We begin with an 88-residue minibinder that lays its first and third helices against an HTH luxR-type domain-containing protein from Actinomycetes. All structures here are modelled, so every effect on binding is a prediction, not a measurement.

Target sequence: MPRILRSHTGPRTEARPSVLTAQELQIAGLASRGLSNKQIGERLNLSHRTVSTHLYKIFPKLGIASRTELRAALDAGGPPSDGAGRDIS

Starting binder: SAEERLERLIADFDGDLDNLVDAAEDEEDVEKLLRLIRRRLRLLERKVERAVAGNPELKRNFERYAQSMWEFYEEKLKKKAAKAAAAQ

Predicted starting complex, target first:
Amino acid sequence: MPRILRSHTGPRTEARPSVLTAQELQIAGLASRGLSNKQIGERLNLSHRTVSTHLYKIFPKLGIASRTELRAALDAGGPPSDGAGRDIS
Amino acid sequence: SAEERLERLIADFDGDLDNLVDAAEDEEDVEKLLRLIRRRLRLLERKVERAVAGNPELKRNFERYAQSMWEFYEEKLKKKAAKAAAAQ
Repeated sequence: MPRILRSHTGPRTEARPSVLTAQELQIAGLASRGLSNKQIGERLNLSHRTVSTHLYKIFPKLGIASRTELRAALDAGGPPSDGAGRDIS
Repeated sequence: SAEERLERLIADFDGDLDNLVDAAEDEEDVEKLLRLIRRRLRLLERKVERAVAGNPELKRNFERYAQSMWEFYEEKLKKKAAKAAAAQ
């Protein structure tokens, strides 16, 4: 079982629906603030197509049906990654 | 694959919708804009149904996303109309 103890050293890709990638977290966080896909792309230097594709995939990963649920799902999905109380809005 | 085709349809629709809403920034008839969006969403639903052909999970994922996009634009346009009405 030693590999399980090293979950911090670059875990394998598994189908874990409760965990978003770092990029997906950035996109979901901005979407939860009411930014459009165009605005998100401008902030992250991504195309509208890339943002739309990520958001489409994020919803089933979190088991949600609306952007309003994004904020609650992000808070419940793990220790608040807003870490040290940083404000991103 | 069917999922890749679905993703492309969604991205094209989102881009088209952003352009429509931006071009209609000065449009005073929000109800007309909502009807146009709803009509385009119906057309998209037909294309998606063919593209996902017999994959109910992809269809449900699309329906969740489409409902979320509808609610986002409906709220955005209603806020815009309320702001314009307050300004006279």

On the binder's first helix, Leu6, Glu7 and Ile10 gather around target Tyr56, while Glu7, Asp12 and Asp22 form salt bridges with target Lys57, Arg49 and Lys38, respectively. On its third helix, Tyr65 rests against target Leu55, Tyr56 and Phe59, and Phe72 covers a target loop.

Problem: What happens when we change binder aspartate 14 to asparagine and phenylalanine 72 to glutamate?

Solution: Predicted binding is reduced, so the starting design remains the incumbent, our best so far. Binder Asp14 hydrogen-bonds to target Asn37 and Ser52, and binder Phe72 lies against target Gly34, Leu35, Ser36 and Arg67. The variant cannot be placed reliably on the target, and either change could be responsible.

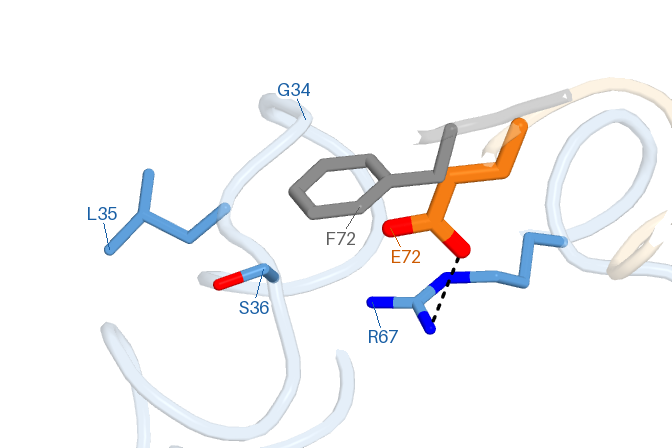
Phenylalanine 72 to glutamate, with the old side chain gray, the new one orange, and target Gly34, Leu35, Ser36 and Arg67 blue. These views use one predicted model apiece and draw its polar contacts as dashes; the text counts only contacts that most of the models share.

Problem: What about asparagine 61 to aspartate with methionine 69 to glutamate, both on the binder's third helix?

Solution: Predicted affinity increases, and both changes are kept. Where Met69 only grazes target Arg67, Glu69 forms a salt bridge with it. Binder Asp61 still touches target Tyr56 but leaves target Pro60, and binder Asp18 gains a hydrogen bond to the backbone of target Lys38. The new charge pair is a plausible cause, though this variant does not isolate it.

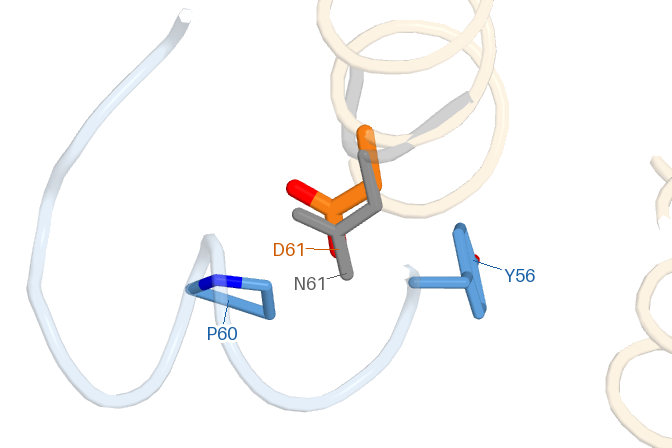
Asparagine 61 to aspartate, beside target Tyr56 and Pro60.

Problem: Changing binder tyrosine 65 to phenylalanine removes a single hydroxyl. What follows?

Solution: Predicted binding is improved, giving a new incumbent. The ring stays against target Leu55 and Tyr56, although it loses touch with target Phe59, and binder Asp18 gains a hydrogen bond to target Ser36. This hydrophobic patch probably prefers a plain ring, since a hydroxyl is costly to bury without a partner.

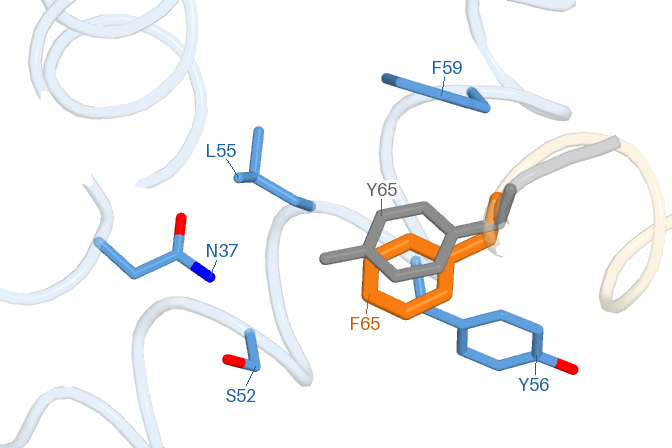
Tyrosine 65 to phenylalanine, near target Leu55, Tyr56 and Phe59.

Problem: How does the binder fare with arginine 8 to aspartate, aspartate 18 to glutamate and aspartate 22 to glutamate?

Solution: The trio is expected to enhance affinity and is carried forward. In the previous incumbent, neither Arg8 nor Asp22 holds a steady contact; now Asp8 pairs with target Arg49 and Glu22 with target Lys38. Binder Glu18 preserves the hydrogen bonds to target Ser36 and the Lys38 backbone, and binder Phe65 regains target Phe59. Matching charge and longer reach may both help.

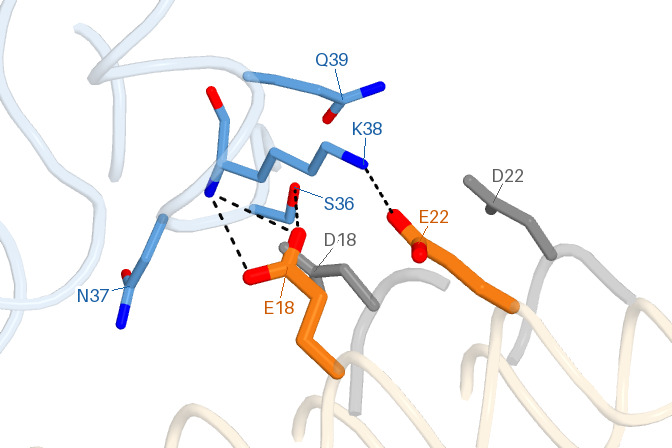
Aspartates 18 and 22 to glutamate, with target Ser36, Asn37, Lys38 and Gln39.

Problem: Suppose we change binder phenylalanine 62 to leucine and tyrosine 73 to lysine. What results?

Solution: Predicted affinity decreases sharply, and the incumbent stays. Its Phe62 leans on target Tyr56, while its Tyr73 touches target Ser36 and hydrogen-bonds to the backbone of target Asn37. The variant has no dependable bound arrangement. Removing both rings may cost contacts or unsettle the binder's own packing.

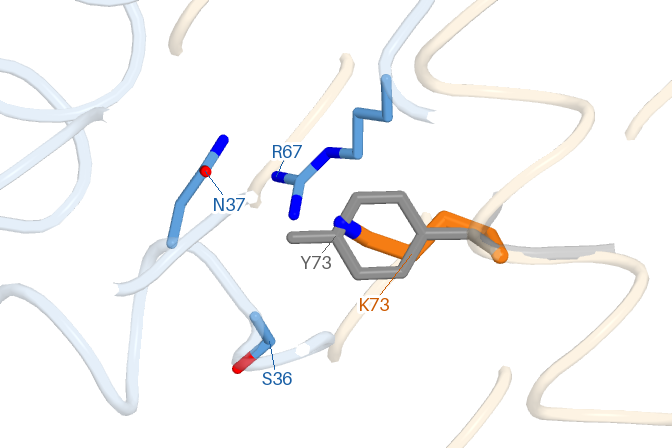
Tyrosine 73 to lysine, near target Ser36, Asn37 and Arg67.

Problem: What comes of changing binder glutamate 7 to isoleucine and lysine 76 to arginine?

Solution: Predicted binding is greatly reduced, and neither change is kept. Ile7 still meets target Thr53 and Tyr56 but cannot form the salt bridge to target Lys57. Binder Arg76 retains the hydrogen bond to the backbone of target Gly34, while binder Tyr73 loses its bond to target Asn37. The missing charge pair is one likely contributor.

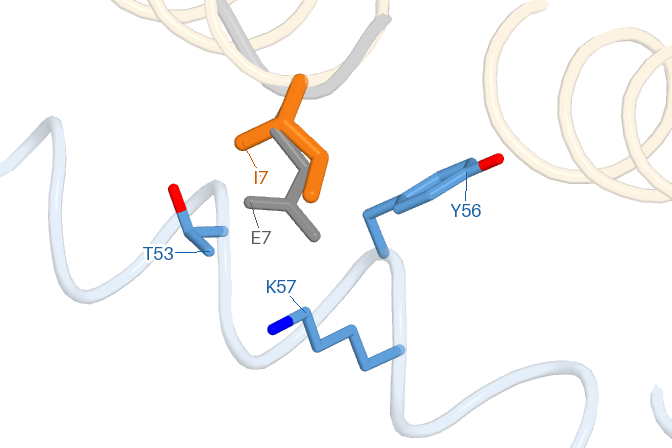
Glutamate 7 to isoleucine, facing target Thr53, Tyr56 and Lys57.

Problem: And if the binder takes glutamate 7 to tyrosine with aspartate 12 to glutamate?

Solution: This pair is expected to reduce affinity, so the incumbent stands. Tyr7 lies against target Thr53, Tyr56 and Lys57 without a salt bridge, and Glu12 lets go of target Arg49. Two charge pairs disappear together, and the second shows that keeping a charge need not keep its contact.

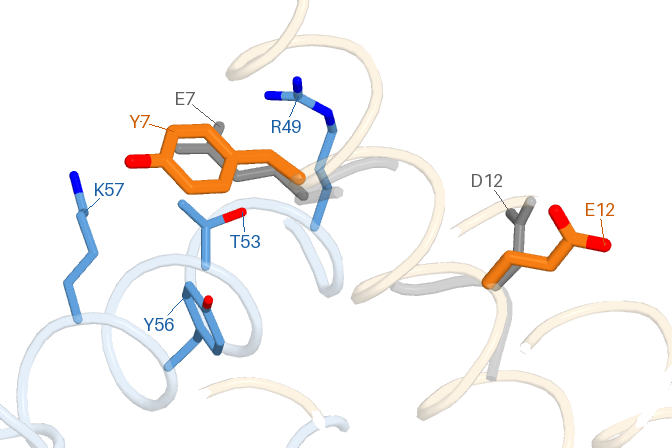
Glutamate 7 to tyrosine and aspartate 12 to glutamate, with the old binder overlaid on the new pose, near target Arg49, Thr53, Tyr56 and Lys57.

Problem: What does changing binder lysine 76 to methionine do on its own?

Solution: Predicted affinity decreases, and lysine stays. Methionine cannot donate the hydrogen bond to the backbone of target Gly34 and merely brushes target Ser36. The binder's first helix also loses polar links to target Arg49, Ser52 and Ser36, suggesting a shift in how the whole binder sits.

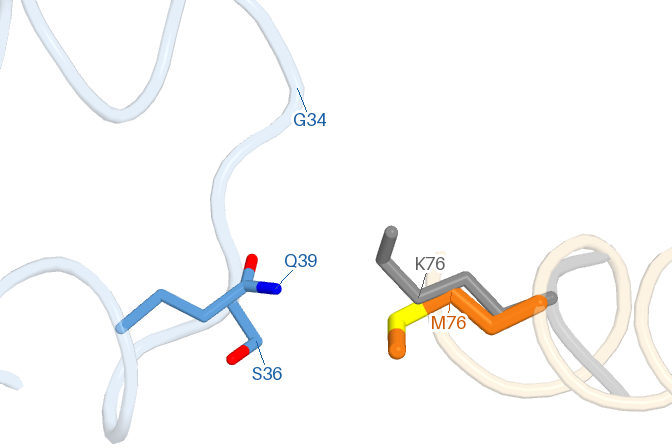
Lysine 76 to methionine, beside target Gly34, Ser36 and Gln39.

Problem: How does binder glutamate 7 to isoleucine behave alongside phenylalanine 62 to isoleucine?

Solution: Predicted binding is reduced, and we keep the incumbent. Both isoleucines maintain contact with target Tyr56, but the bridge to target Lys57 is gone again. Every replacement of binder Glu7 shares that loss, which suggests the acid matters, although each comes with a second change.

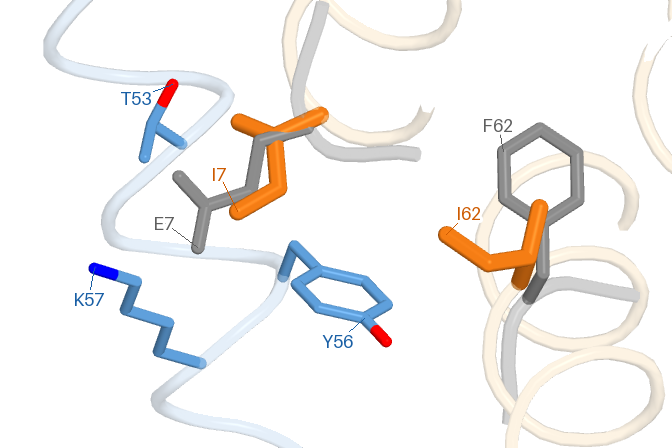
Glutamate 7 and phenylalanine 62 to isoleucine, with target Thr53, Tyr56 and Lys57.

Problem: Consider binder leucine 6 to lysine, isoleucine 10 to threonine and phenylalanine 65 to glutamate. What would you expect?

Solution: Predicted affinity decreases steeply, and the variant is set aside. All three original side chains press on target Tyr56, with Phe65 also covering target Leu55 and Phe59. No convincing placement emerges for the variant, probably because polar and charged groups suit this hydrophobic surface poorly.

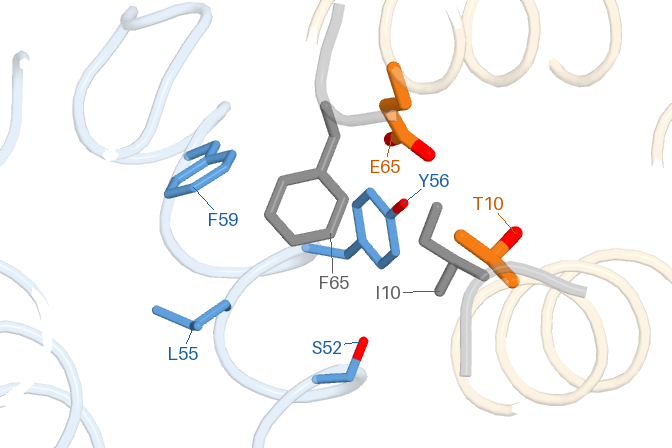
Phenylalanine 65 to glutamate and isoleucine 10 to threonine, near target Ser52, Leu55, Tyr56 and Phe59.

Problem: On the binder's second helix, what is the effect of valine 30 to leucine with valine 48 to glycine?

Solution: Predicted binding is improved, and this becomes the incumbent. Neither position steadily touches the target before or after, and elsewhere a little packing is lost. The contacts do not explain the gain.

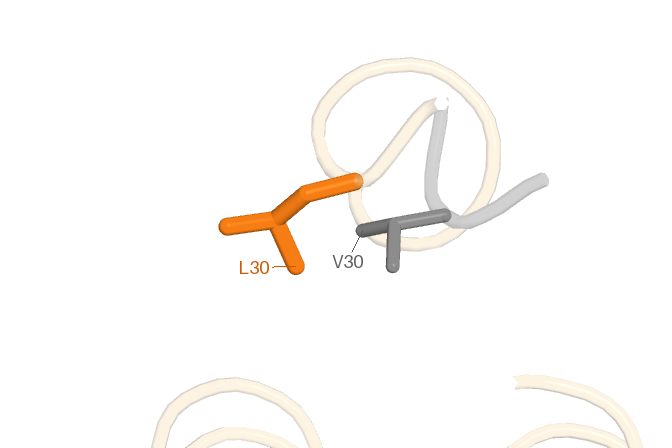
Valine 30 to leucine, with no target residue close enough to draw.

Problem: What if we change only binder glutamate 69 to serine?

Solution: The change is expected to reduce affinity greatly, so Glu69 stays. Short, neutral serine gives up the salt bridge with target Arg67, and binder Leu6 slips off target Tyr56. This single change supports the idea that the Arg67 pairing is valuable.

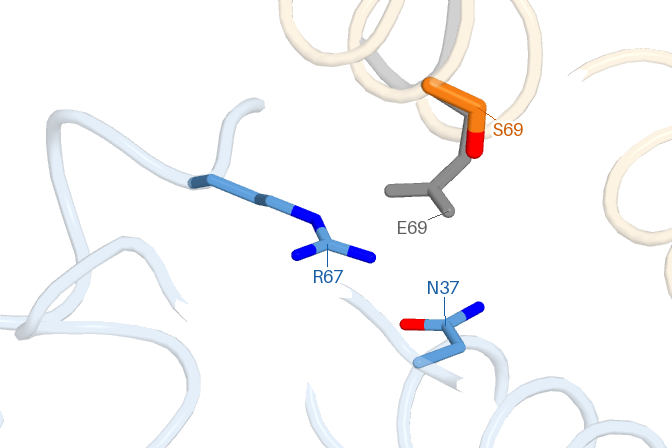
Glutamate 69 to serine, near target Asn37 and Arg67.

Problem: How does the interface respond to changing binder alanine 11 to phenylalanine?

Solution: Predicted affinity decreases, and alanine is retained. Ala11 sits against target Arg49. The ring reaches target His48 as well, but binder Asp12 loses its bridge to Arg49. The added packing seems not to repay the disturbed charge pair.

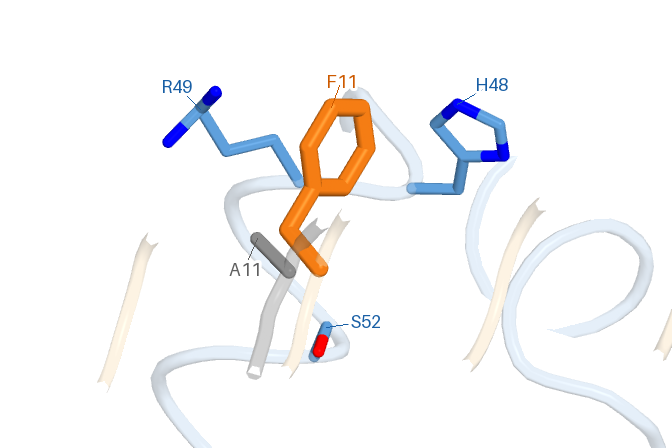
Alanine 11 to phenylalanine, facing target His48, Arg49 and Ser52.

Problem: What does binder phenylalanine 72 to glutamate do with no accompanying change?

Solution: Predicted binding is greatly reduced, leaving the incumbent in place. Its Phe72 covers target Gly34, Ser36 and Arg67, whereas the variant's position is uncertain. Despite the positive arginine nearby, this spot appears to favor a broad nonpolar ring over an acid.

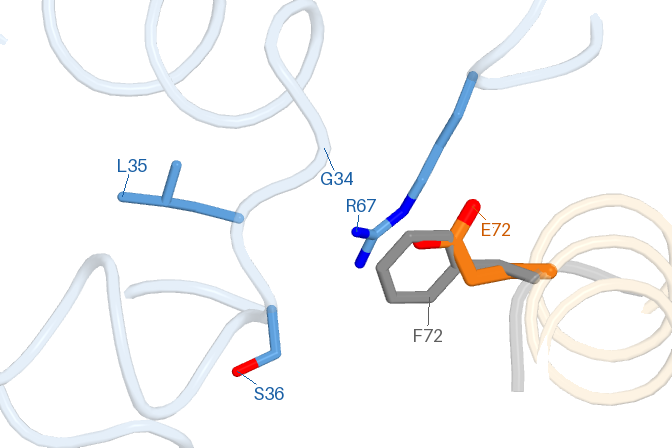
Phenylalanine 72 to glutamate, beside target Gly34, Leu35, Ser36 and Arg67.

Problem: Where does changing binder alanine 11 to leucine take us?

Solution: Predicted affinity decreases markedly, and the change is dropped. Like phenylalanine, leucine touches target His48 and Arg49 while binder Asp12 loses its salt bridge. Binder Leu6 also leaves target Tyr56. Crowding near Arg49 fits both variants, though size alone cannot explain why leucine fares worse.

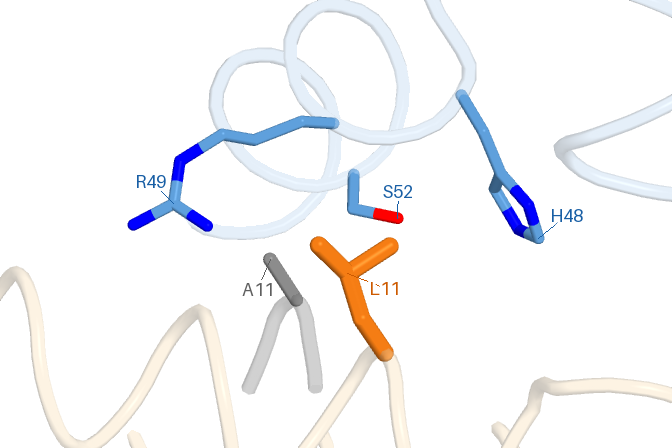
Alanine 11 to leucine, with target His48, Arg49 and Ser52.

Problem: What happens with binder isoleucine 10 to tyrosine and phenylalanine 65 to alanine?

Solution: Together they are expected to reduce affinity substantially, and neither is adopted. Tyr10 keeps target Tyr56 and adds target Ser52, but Ala65 reaches only Tyr56, abandoning target Leu55 and Phe59. A ring on the first helix apparently cannot stand in for one on the third, and it may carry its own cost.

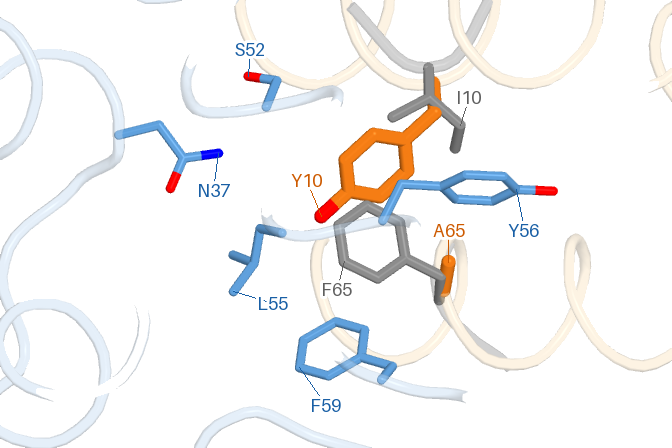
Phenylalanine 65 to alanine and isoleucine 10 to tyrosine, near target Ser52, Leu55, Tyr56 and Phe59.

Problem: How do binder isoleucine 10 to leucine and leucine 44 to valine play out?

Solution: Predicted binding is improved, and both changes are kept. Leu10 meets target Tyr56 as isoleucine does, while binder Leu6 and Phe62 lose contact with that ring. Binder position 44 has no steady target partner in either form. A subtler fit is possible, but the contacts give no clear reason.

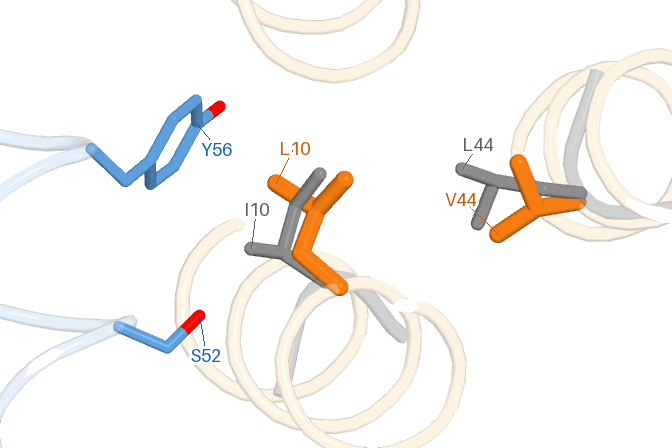
Isoleucine 10 to leucine and leucine 44 to valine, with target Ser52 and Tyr56.

This incumbent is the best design overall, with a confidently modelled interface and predicted binding greatly improved over the start.

Final binder: SAEERLEDLLADFDGDLENLVEAAEDEEDLEKLLRLIRRRLRLVERKGERAVAGNPELKRDFERFAQSEWEFYEEKLKKKAAKAAAAQ

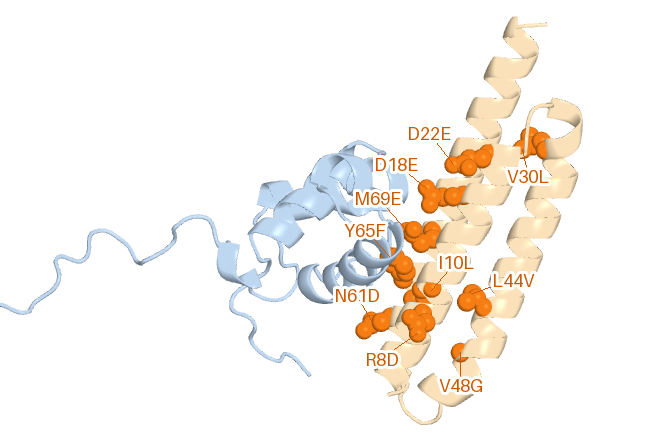
The final complex, with the target pale blue, the binder pale orange and side chains that differ from the start as orange spheres.

So what does this target want? The predictions favor a nonpolar center: binder Phe65 against target Leu55, Tyr56 and Phe59, an aliphatic side chain at binder position 10 beside that tyrosine, and binder Phe72 over target Gly34, Ser36 and Arg67.

Around it, they favor binder acids facing the target's basic residues: Glu7 for Lys57, Asp8 and Asp12 for Arg49, Glu22 for Lys38, and Glu69 for Arg67. Binder Asp14 adds hydrogen bonds to target Asn37 and Ser52, and binder Glu18 to target Ser36 and the Lys38 backbone.

On the binder, the predictions also favor a small residue at position 11 and lysine over methionine at 76. They argue against putting charge into the nonpolar contacts, removing the acids at 7 or 69, or giving up the rings at 62 and 73 together.